Q: What are the target and the starting binder?

A: The target is a globin from Phenylobacterium: MSQAADTAPKPITPYQALGEEVGVRALAEAFYDAMEREPSLAALRAMHGADLTPMKARLADFLIGWTGGPPVYSARHPGRPCVMSAHAPFPIGAEAASQWLACMKIALDEVGAEPALRKLLEPAFERMCQGLRSR

The binder is an 86-residue minibinder with three helices: DDYIRDLAEEKARDLREQLQEKKDDGIKDEWSDWFLNQTEIELQDFVDYLEERLKKGGDEDPDEIEKKIEKFFDALLKELKELEKQ

Here is the predicted structure of the unmutated complex.
């Protein structure tokens, strides 16, 4: 452990690059604000209830762990399966999955995510959306 | 069925070897540790998904399953190559 670990450059996770908890929660807020605002995301919006507040918190908890932060989602939602396994039994339309990715790209832009960070995260989000597009 | 399982296992093994080579080479990209860990998670999730589909009697068209395998691994290998360029 020692002094070498304290003085060596630490890897910067996407969580840290987004601004840790505050930044990731801002990203989740921007995501759902864009979903509510943009007519081009209407199919995705229709899959949600009237109040998006619980979804903002749930997405933020998921993204905190997913980007390399503390595993808050697992602690709050024990027993939830991984994204790909959870979506195998029900259809997520190609339109809604495409809109999910577009919505996240808008949110990343609005929170000012650096281009290098977006280059890393957007393909990972796209792979996640492919799992959501089981049909 | 055996062909599909063998194909997925071969590609998973190859991907894991490439991931280990990247870790052994001491990748200097500041995102690489996160990407490699995320890739391991996604690989395991995909393997679990395939096992579930095969257990259900393999009703799915073998050609469609093969296409899903190829698409999944091609996407991850492409991203791994992008990390090499950094």

Q: Where is the site?

A: It spans the target's Pro9 to Ala17, Gly65 to Gly68, and parts of Arg80 to Pro89 and Leu117 to Arg135. All structures and binding effects here are computed, not measured.

Q: The first trial swaps the binder's Trp34 to Tyr in helix 2, with Leu76 to Tyr, Glu79 to Arg and Glu82 to Gln in helix 3. What happens?

A: The set is predicted to weaken binding. Neither design docks convincingly, so contacts cannot explain why. The starting sequence remains the working design.

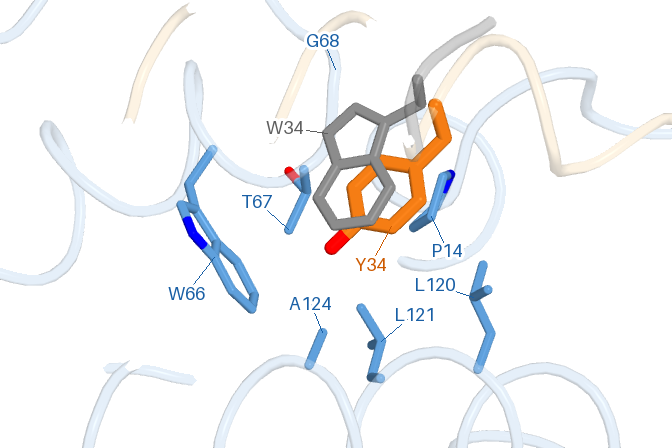
Trp34 to Tyr near the target's Pro14, Trp66 and Leu120, with the old side chain gray, the new one orange and target residues blue. Each close-up shows one of several predicted models, with close polar atoms joined by dashes; a bond that most other predictions lack is treated as absent in the text.

Q: What about Gln86 to Ile, at the binder's tail?

A: Predicted binding is about the same. A hydrophobic last residue leaves the placement uncertain, and Gln stays.

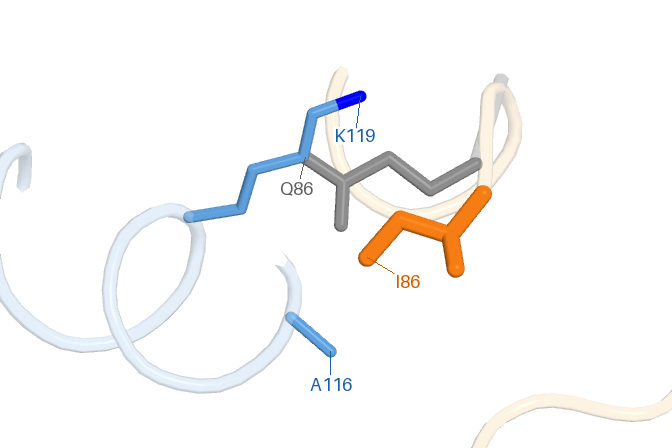
Gln86 to Ile near the target's Ala116 and Lys119, with the old binder laid onto the new pose.

Q: And Glu30 to Met, in the loop before helix 2?

A: Little change in binding is predicted. Met30 does find a definite position, lying against the target's Ile12 with a hydrogen bond between their backbones, but the swap is not kept.

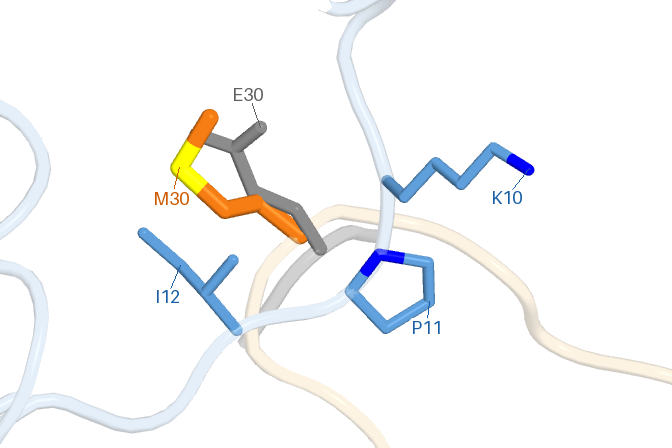
Glu30 to Met beside the target's Lys10, Pro11 and Ile12.

Q: Back at the tail, what does Gln86 to Leu do?

A: It leaves predicted binding much as it was. Like Ile, Leu yields no reliable docking and is dropped.

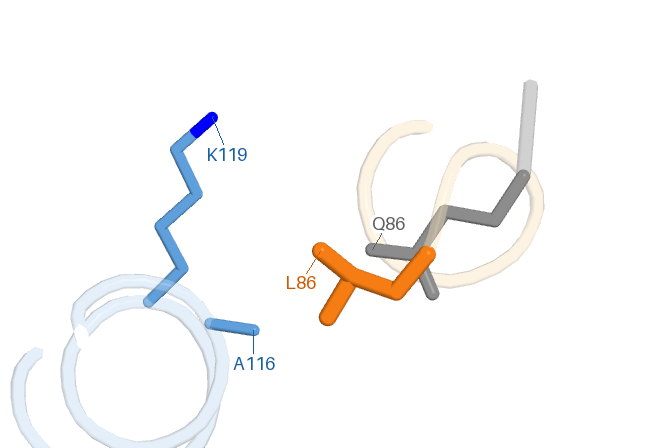
Gln86 to Leu near the target's Ala116 and Lys119.

Q: How about Glu82 to Leu, in helix 3?

A: The predicted effect is negligible. Trading this charge for a hydrophobic group leaves the binder unsettled, so Glu stays.

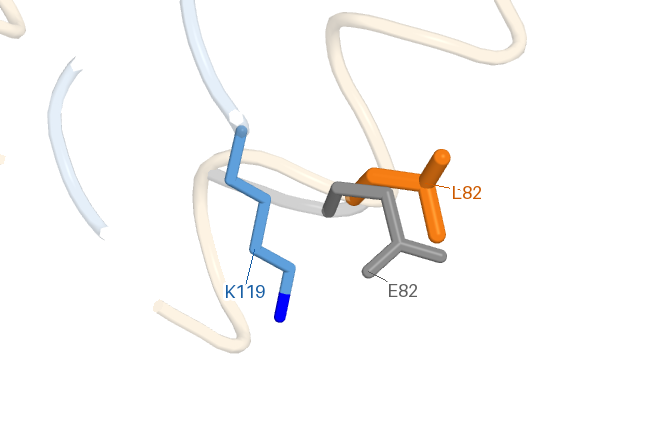
Glu82 to Leu near the target's Lys119.

Q: And Tyr49 to Val, in helix 2?

A: Binding is predicted to hold level. The small Val makes no lasting contact with the target, and Tyr stays.

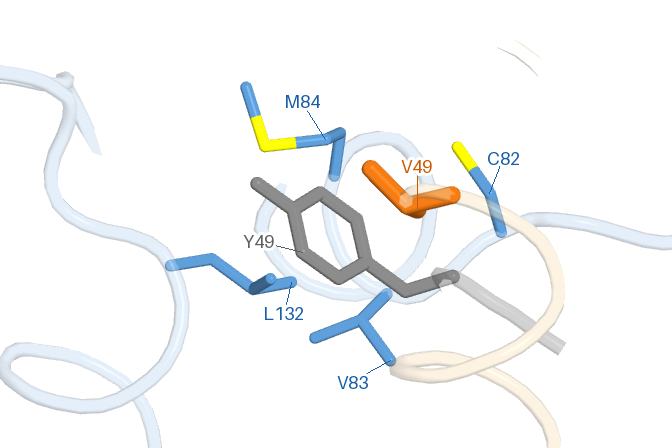
Tyr49 to Val near the target's Cys82, Met84 and Leu132, with the old binder laid onto the new pose.

Q: What comes of Trp31 to Val, early in helix 2?

A: This variant is predicted to bind more weakly. With no trustworthy placement before or after, the cause is unclear, and it is discarded.

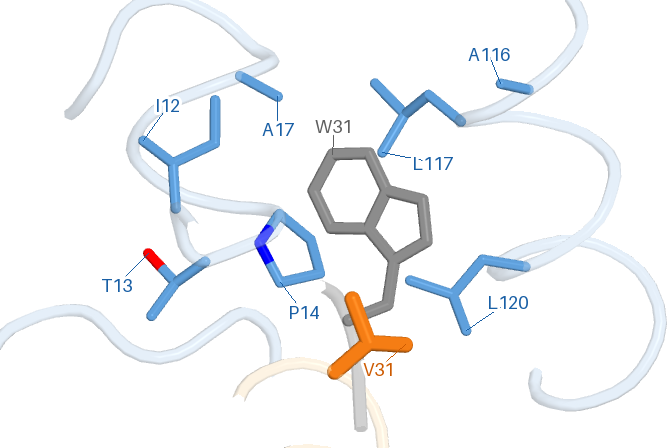
Trp31 to Val near the target's Ile12, Pro14 and Leu117.

Q: And Trp31 to Tyr?

A: That is predicted to strengthen binding. The binder now settles, with Tyr31 resting against the target's Ile12, Thr13, Pro14, Ala17, Leu117 and Leu120. This largely hydrophobic patch probably suits a flat ring less bulky than tryptophan's. The variant becomes the working design.

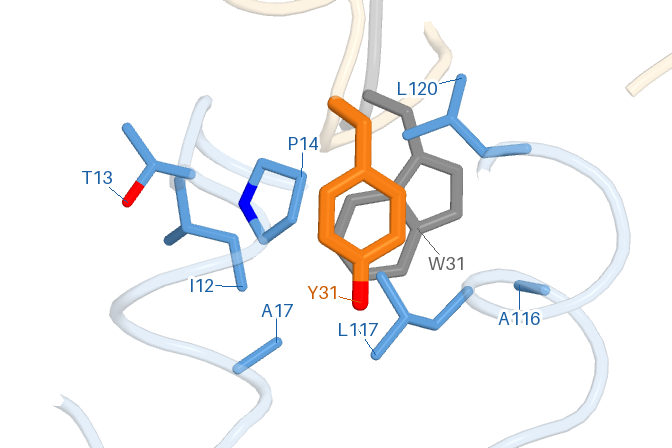
Trp31 to Tyr among the target's Ile12, Pro14, Ala17, Leu117 and Leu120.

Q: From there, what does Tyr31 to Gln do?

A: It is predicted to weaken binding greatly. The defined docking disappears, plausibly because a flexible, polar amide cannot cover that patch as the ring does. Tyr stays.

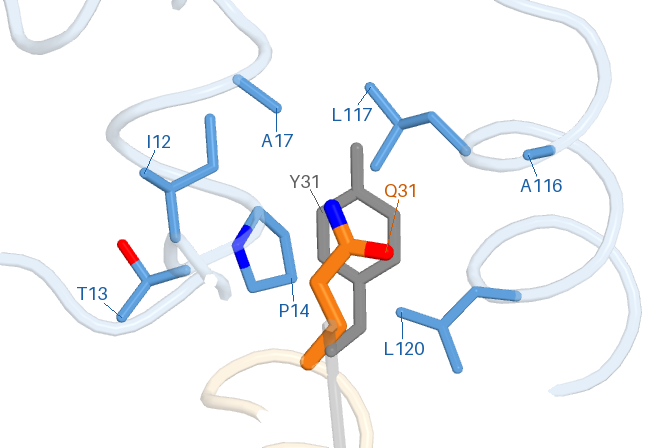
Tyr31 to Gln near the target's Pro14, Leu117 and Leu120.

Q: What about Asp33 to Ser, Glu42 to Ser, Leu76 to Phe and Glu79 to Asn together?

A: The binder is predicted to bind far more weakly. In the working design, Asp33 touches the target's Pro11, Glu42 forms a salt bridge with Arg127, Leu76 leans on that same arginine, and Glu79 meets Pro123. The variant has no dependable placement and is dropped. Removing acids near Arg127 may be costly, but no swap can be singled out.

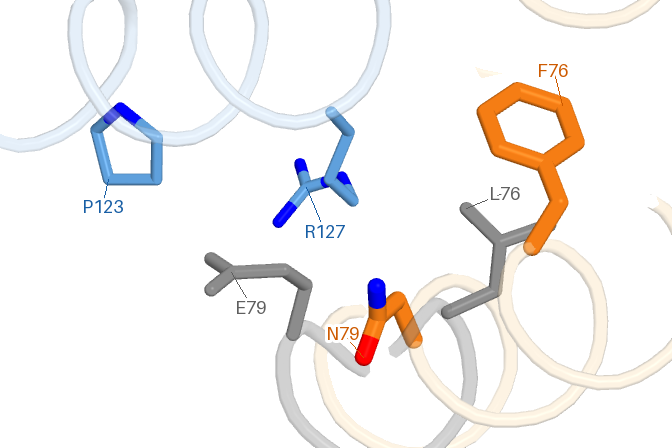
Glu79 to Asn and Leu76 to Phe near the target's Pro123 and Arg127.

Q: And Leu76 to Ala alone?

A: Here it is predicted to weaken binding. Leu76 lies against the target's Arg127, and with Ala the docking becomes uncertain. This version of the interface may need the larger side chain's support, so Leu stays.

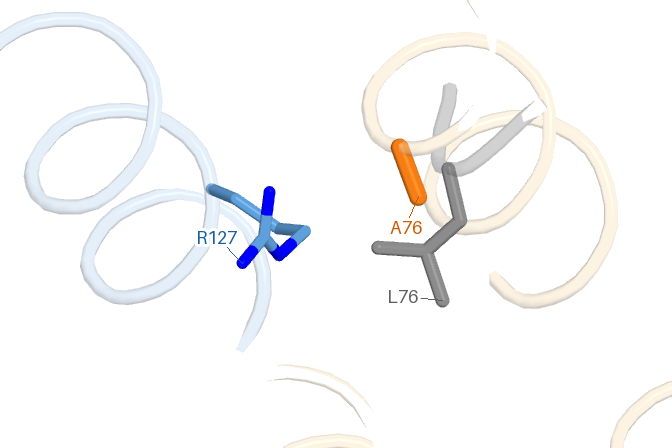
Leu76 to Ala beside the target's Arg127.

Q: How does Tyr31 to Ile fare?

A: It is predicted to bind much more weakly, and is not kept. The fit against the target's Pro14 and its neighbors gives way to an unresolved placement. Alongside Val, Gln and Trp, this suggests that hydrophobicity alone is insufficient and that tyrosine's shape, perhaps also its hydroxyl, matters.

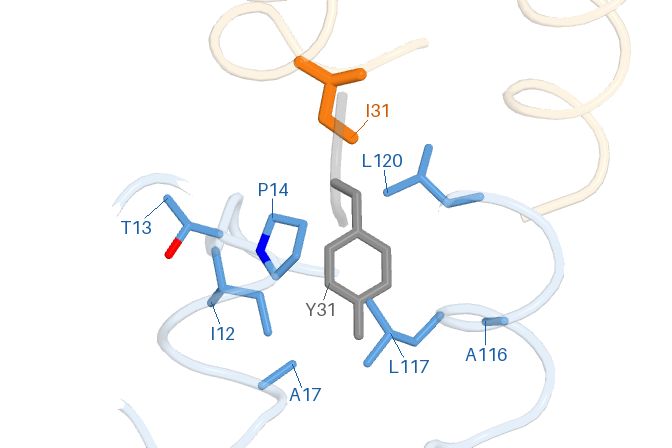
Tyr31 to Ile near the target's Ile12, Pro14 and Leu120, with the variant laid onto the earlier design's pose.

Q: What about Leu54 to Tyr, late in helix 2?

A: No real change in binding is predicted. Neither residue keeps in touch with the target, and Leu stays.

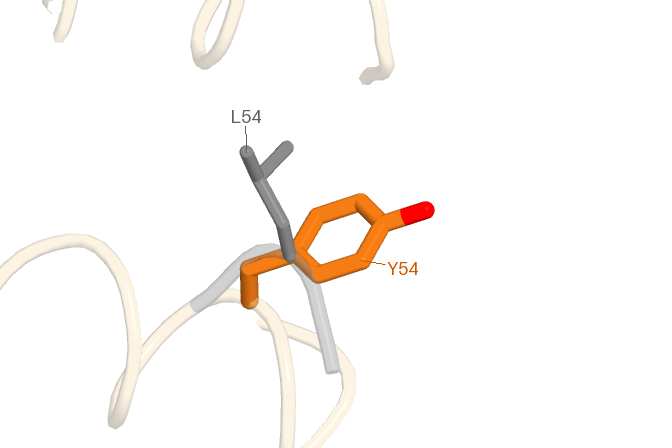
Leu54 to Tyr, with no target residue close enough to be drawn.

Q: And Glu30 to Arg, Asp33 to Tyr, Trp34 to Tyr and Lys68 to Ala?

A: Together they are predicted to weaken binding sharply, and all are dropped. Beforehand, Glu30 pairs backbones with the target's Ile12, Asp33 touches Pro11, and Lys68, in helix 3, hydrogen-bonds to Ser134's backbone. Trp34 nestles among Pro14, Trp66, Thr67, Leu120 and Leu121, hydrogen-bonding to the backbones of Trp66 and Thr67. Afterward, no clear docking remains. Losing that well-embedded indole is a plausible cause, though it is not tested alone.

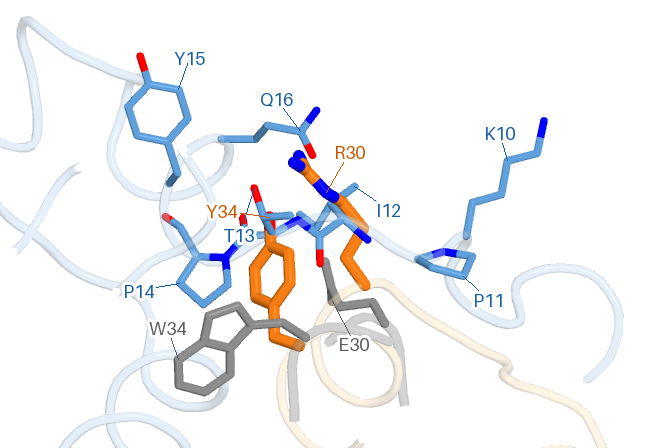
Trp34 to Tyr and Glu30 to Arg near the target's Lys10 to Gln16, with the variant laid onto the earlier design's pose.

Q: What does Glu42 to Asp do, midway along helix 2?

A: The result is predicted to bind more tightly. Asp keeps the salt bridge to the target's Arg127 and adds a hydrogen bond to Trp66, so the shorter acid seems better placed to serve both.

The binder also shifts. Its Trp34 gains contact with Thr13, Phe46 with Gly131 and Tyr49 with Ser85, while Asp33 leaves Pro11, Phe35 leaves Leu120 and Tyr49 leaves Arg135. Asp42 joins the working design.

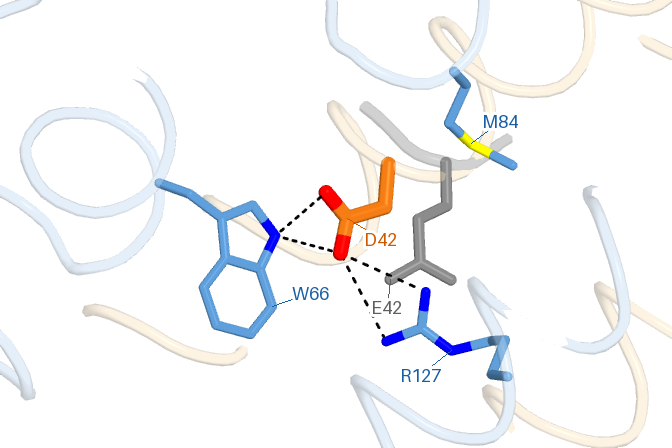
Glu42 to Asp near the target's Trp66, Met84 and Arg127.

Q: How about Glu30 to Met, Gln38 to Arg, Tyr49 to Phe and Arg53 to Lys?

A: This combination is predicted to weaken binding and is set aside. Met30 retains the backbone bond to the target's Ile12 but loses Pro9. Arg38 touches Trp66, as Gln does, and adds a bond to its backbone.

Farther along helix 2, Phe49 and Lys53 lose steady contact altogether. Tyr49 had covered the target's Met84, Ser85, Ala88 and Leu132 and hydrogen-bonded to Leu132's backbone, while Arg53 had reached Ala88 and Ser134. Those losses may explain the outcome, although the swaps cannot be separated.

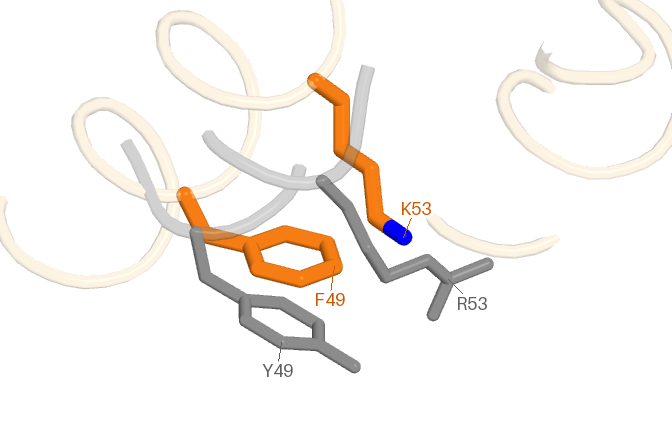
Tyr49 to Phe and Arg53 to Lys, with the old binder laid onto the new pose and no target residue close enough to be drawn.

Q: With Asp42 in place, what does Leu76 to Ala do?

A: This time, predicted binding is essentially unchanged. Ala still touches the target's Arg127, though Tyr49 loses contact with Ser85 and Glu79 no longer presses against Arg127. Asp42 may make leucine's bulk dispensable, showing how a swap can depend on its background. The working design stays as it is.

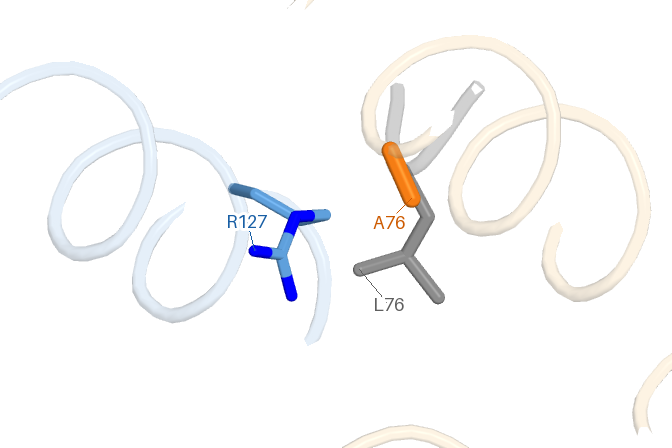
Leu76 to Ala next to the target's Arg127.

Q: And Ile4 to Leu and Arg5 to Tyr in helix 1, with Lys68 to Arg and Leu76 to Ala?

A: These are predicted to strengthen binding greatly, and all four enter the working design. Positions 4 and 5 stay clear of the target. Lys68 only grazes the target's Arg133 and Ser134, whereas Arg68 lies against Arg133 despite their like charges. Ala76 still meets Arg127, with the same losses at Tyr49 and Glu79.

Arginines can stack their flat ends, and helix 1 might steady the fold, but the contacts do not explain so large a gain. Ala76 alone changes little, and the other swaps are not isolated.

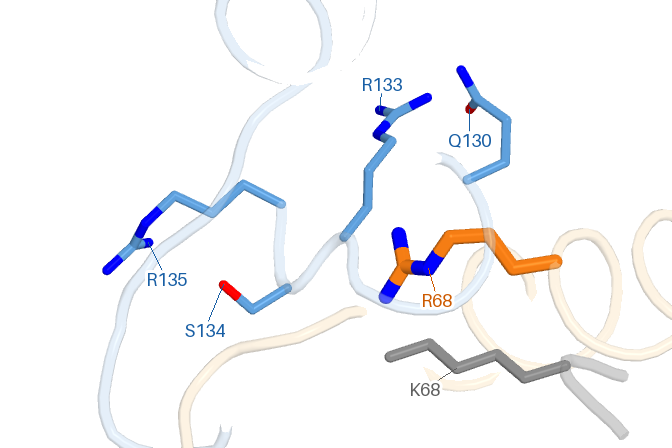
Lys68 to Arg near the target's Gln130, Arg133, Ser134 and Arg135.

Q: What about Glu60 to Leu, in the loop before helix 3?

A: It is predicted to weaken binding. Glu60 touches the target's Ser134 and Leu does not. The binder's Phe46 also loses Met84, and Arg53 loses Ser134. A polar residue probably suits this edge better, and Glu stays.

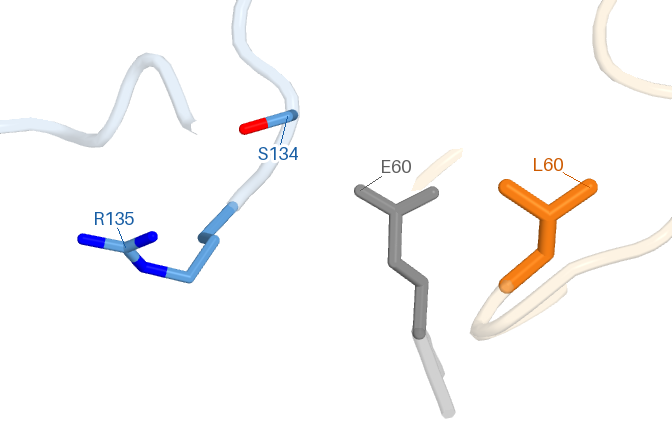
Glu60 to Leu near the target's Ser134 and Arg135.

Q: Which design is best overall?

A: The one carrying Leu4, Tyr5, Tyr31, Asp42, Arg68 and Ala76. It docks with confidence and is predicted to bind far more tightly than the start: DDYLYDLAEEKARDLREQLQEKKDDGIKDEYSDWFLNQTEIDLQDFVDYLEERLKKGGDEDPDEIEKRIEKFFDAALKELKELEKQ

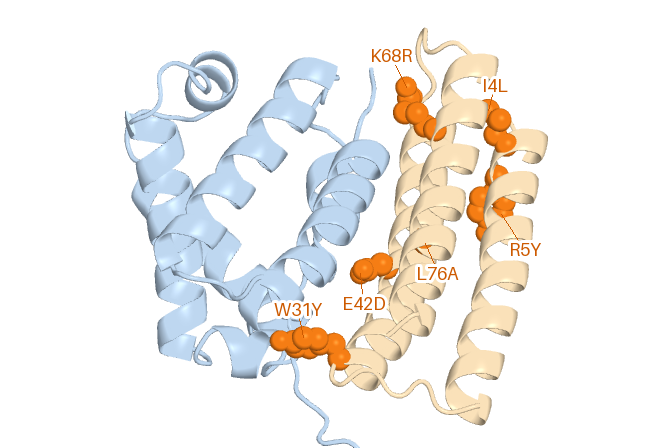
The final complex, with the target pale blue, the binder pale orange and side chains that differ from the start as orange spheres.

Q: What does this target want from a binder?

A: The predictions favor an interface carried mainly by helix 2. The clearest preferences are Tyr31, against the target's hydrophobic patch around Pro14 and Leu117, and a short acid at 42, linking Trp66 and Arg127.

Less directly, they favor keeping the binder's aromatic Trp34 by Trp66 and Thr67, Phe46 on Met84 and Gly131, and Tyr49 by Leu132. Arg53 bonds to Ala88's backbone, while the acids Glu52 and Glu79 pair with the target's Arg80 and Arg127. Polar Glu60 suits the edge at Ser134, and Arg68 and a small residue at 76 are compatible with this fit.

They disfavor Trp, Val, Ile or Gln at 31 and Leu at 60. Combinations that replace Trp34, strip the acids near the target's Arg127, or change Tyr49 and Arg53 together are also best avoided.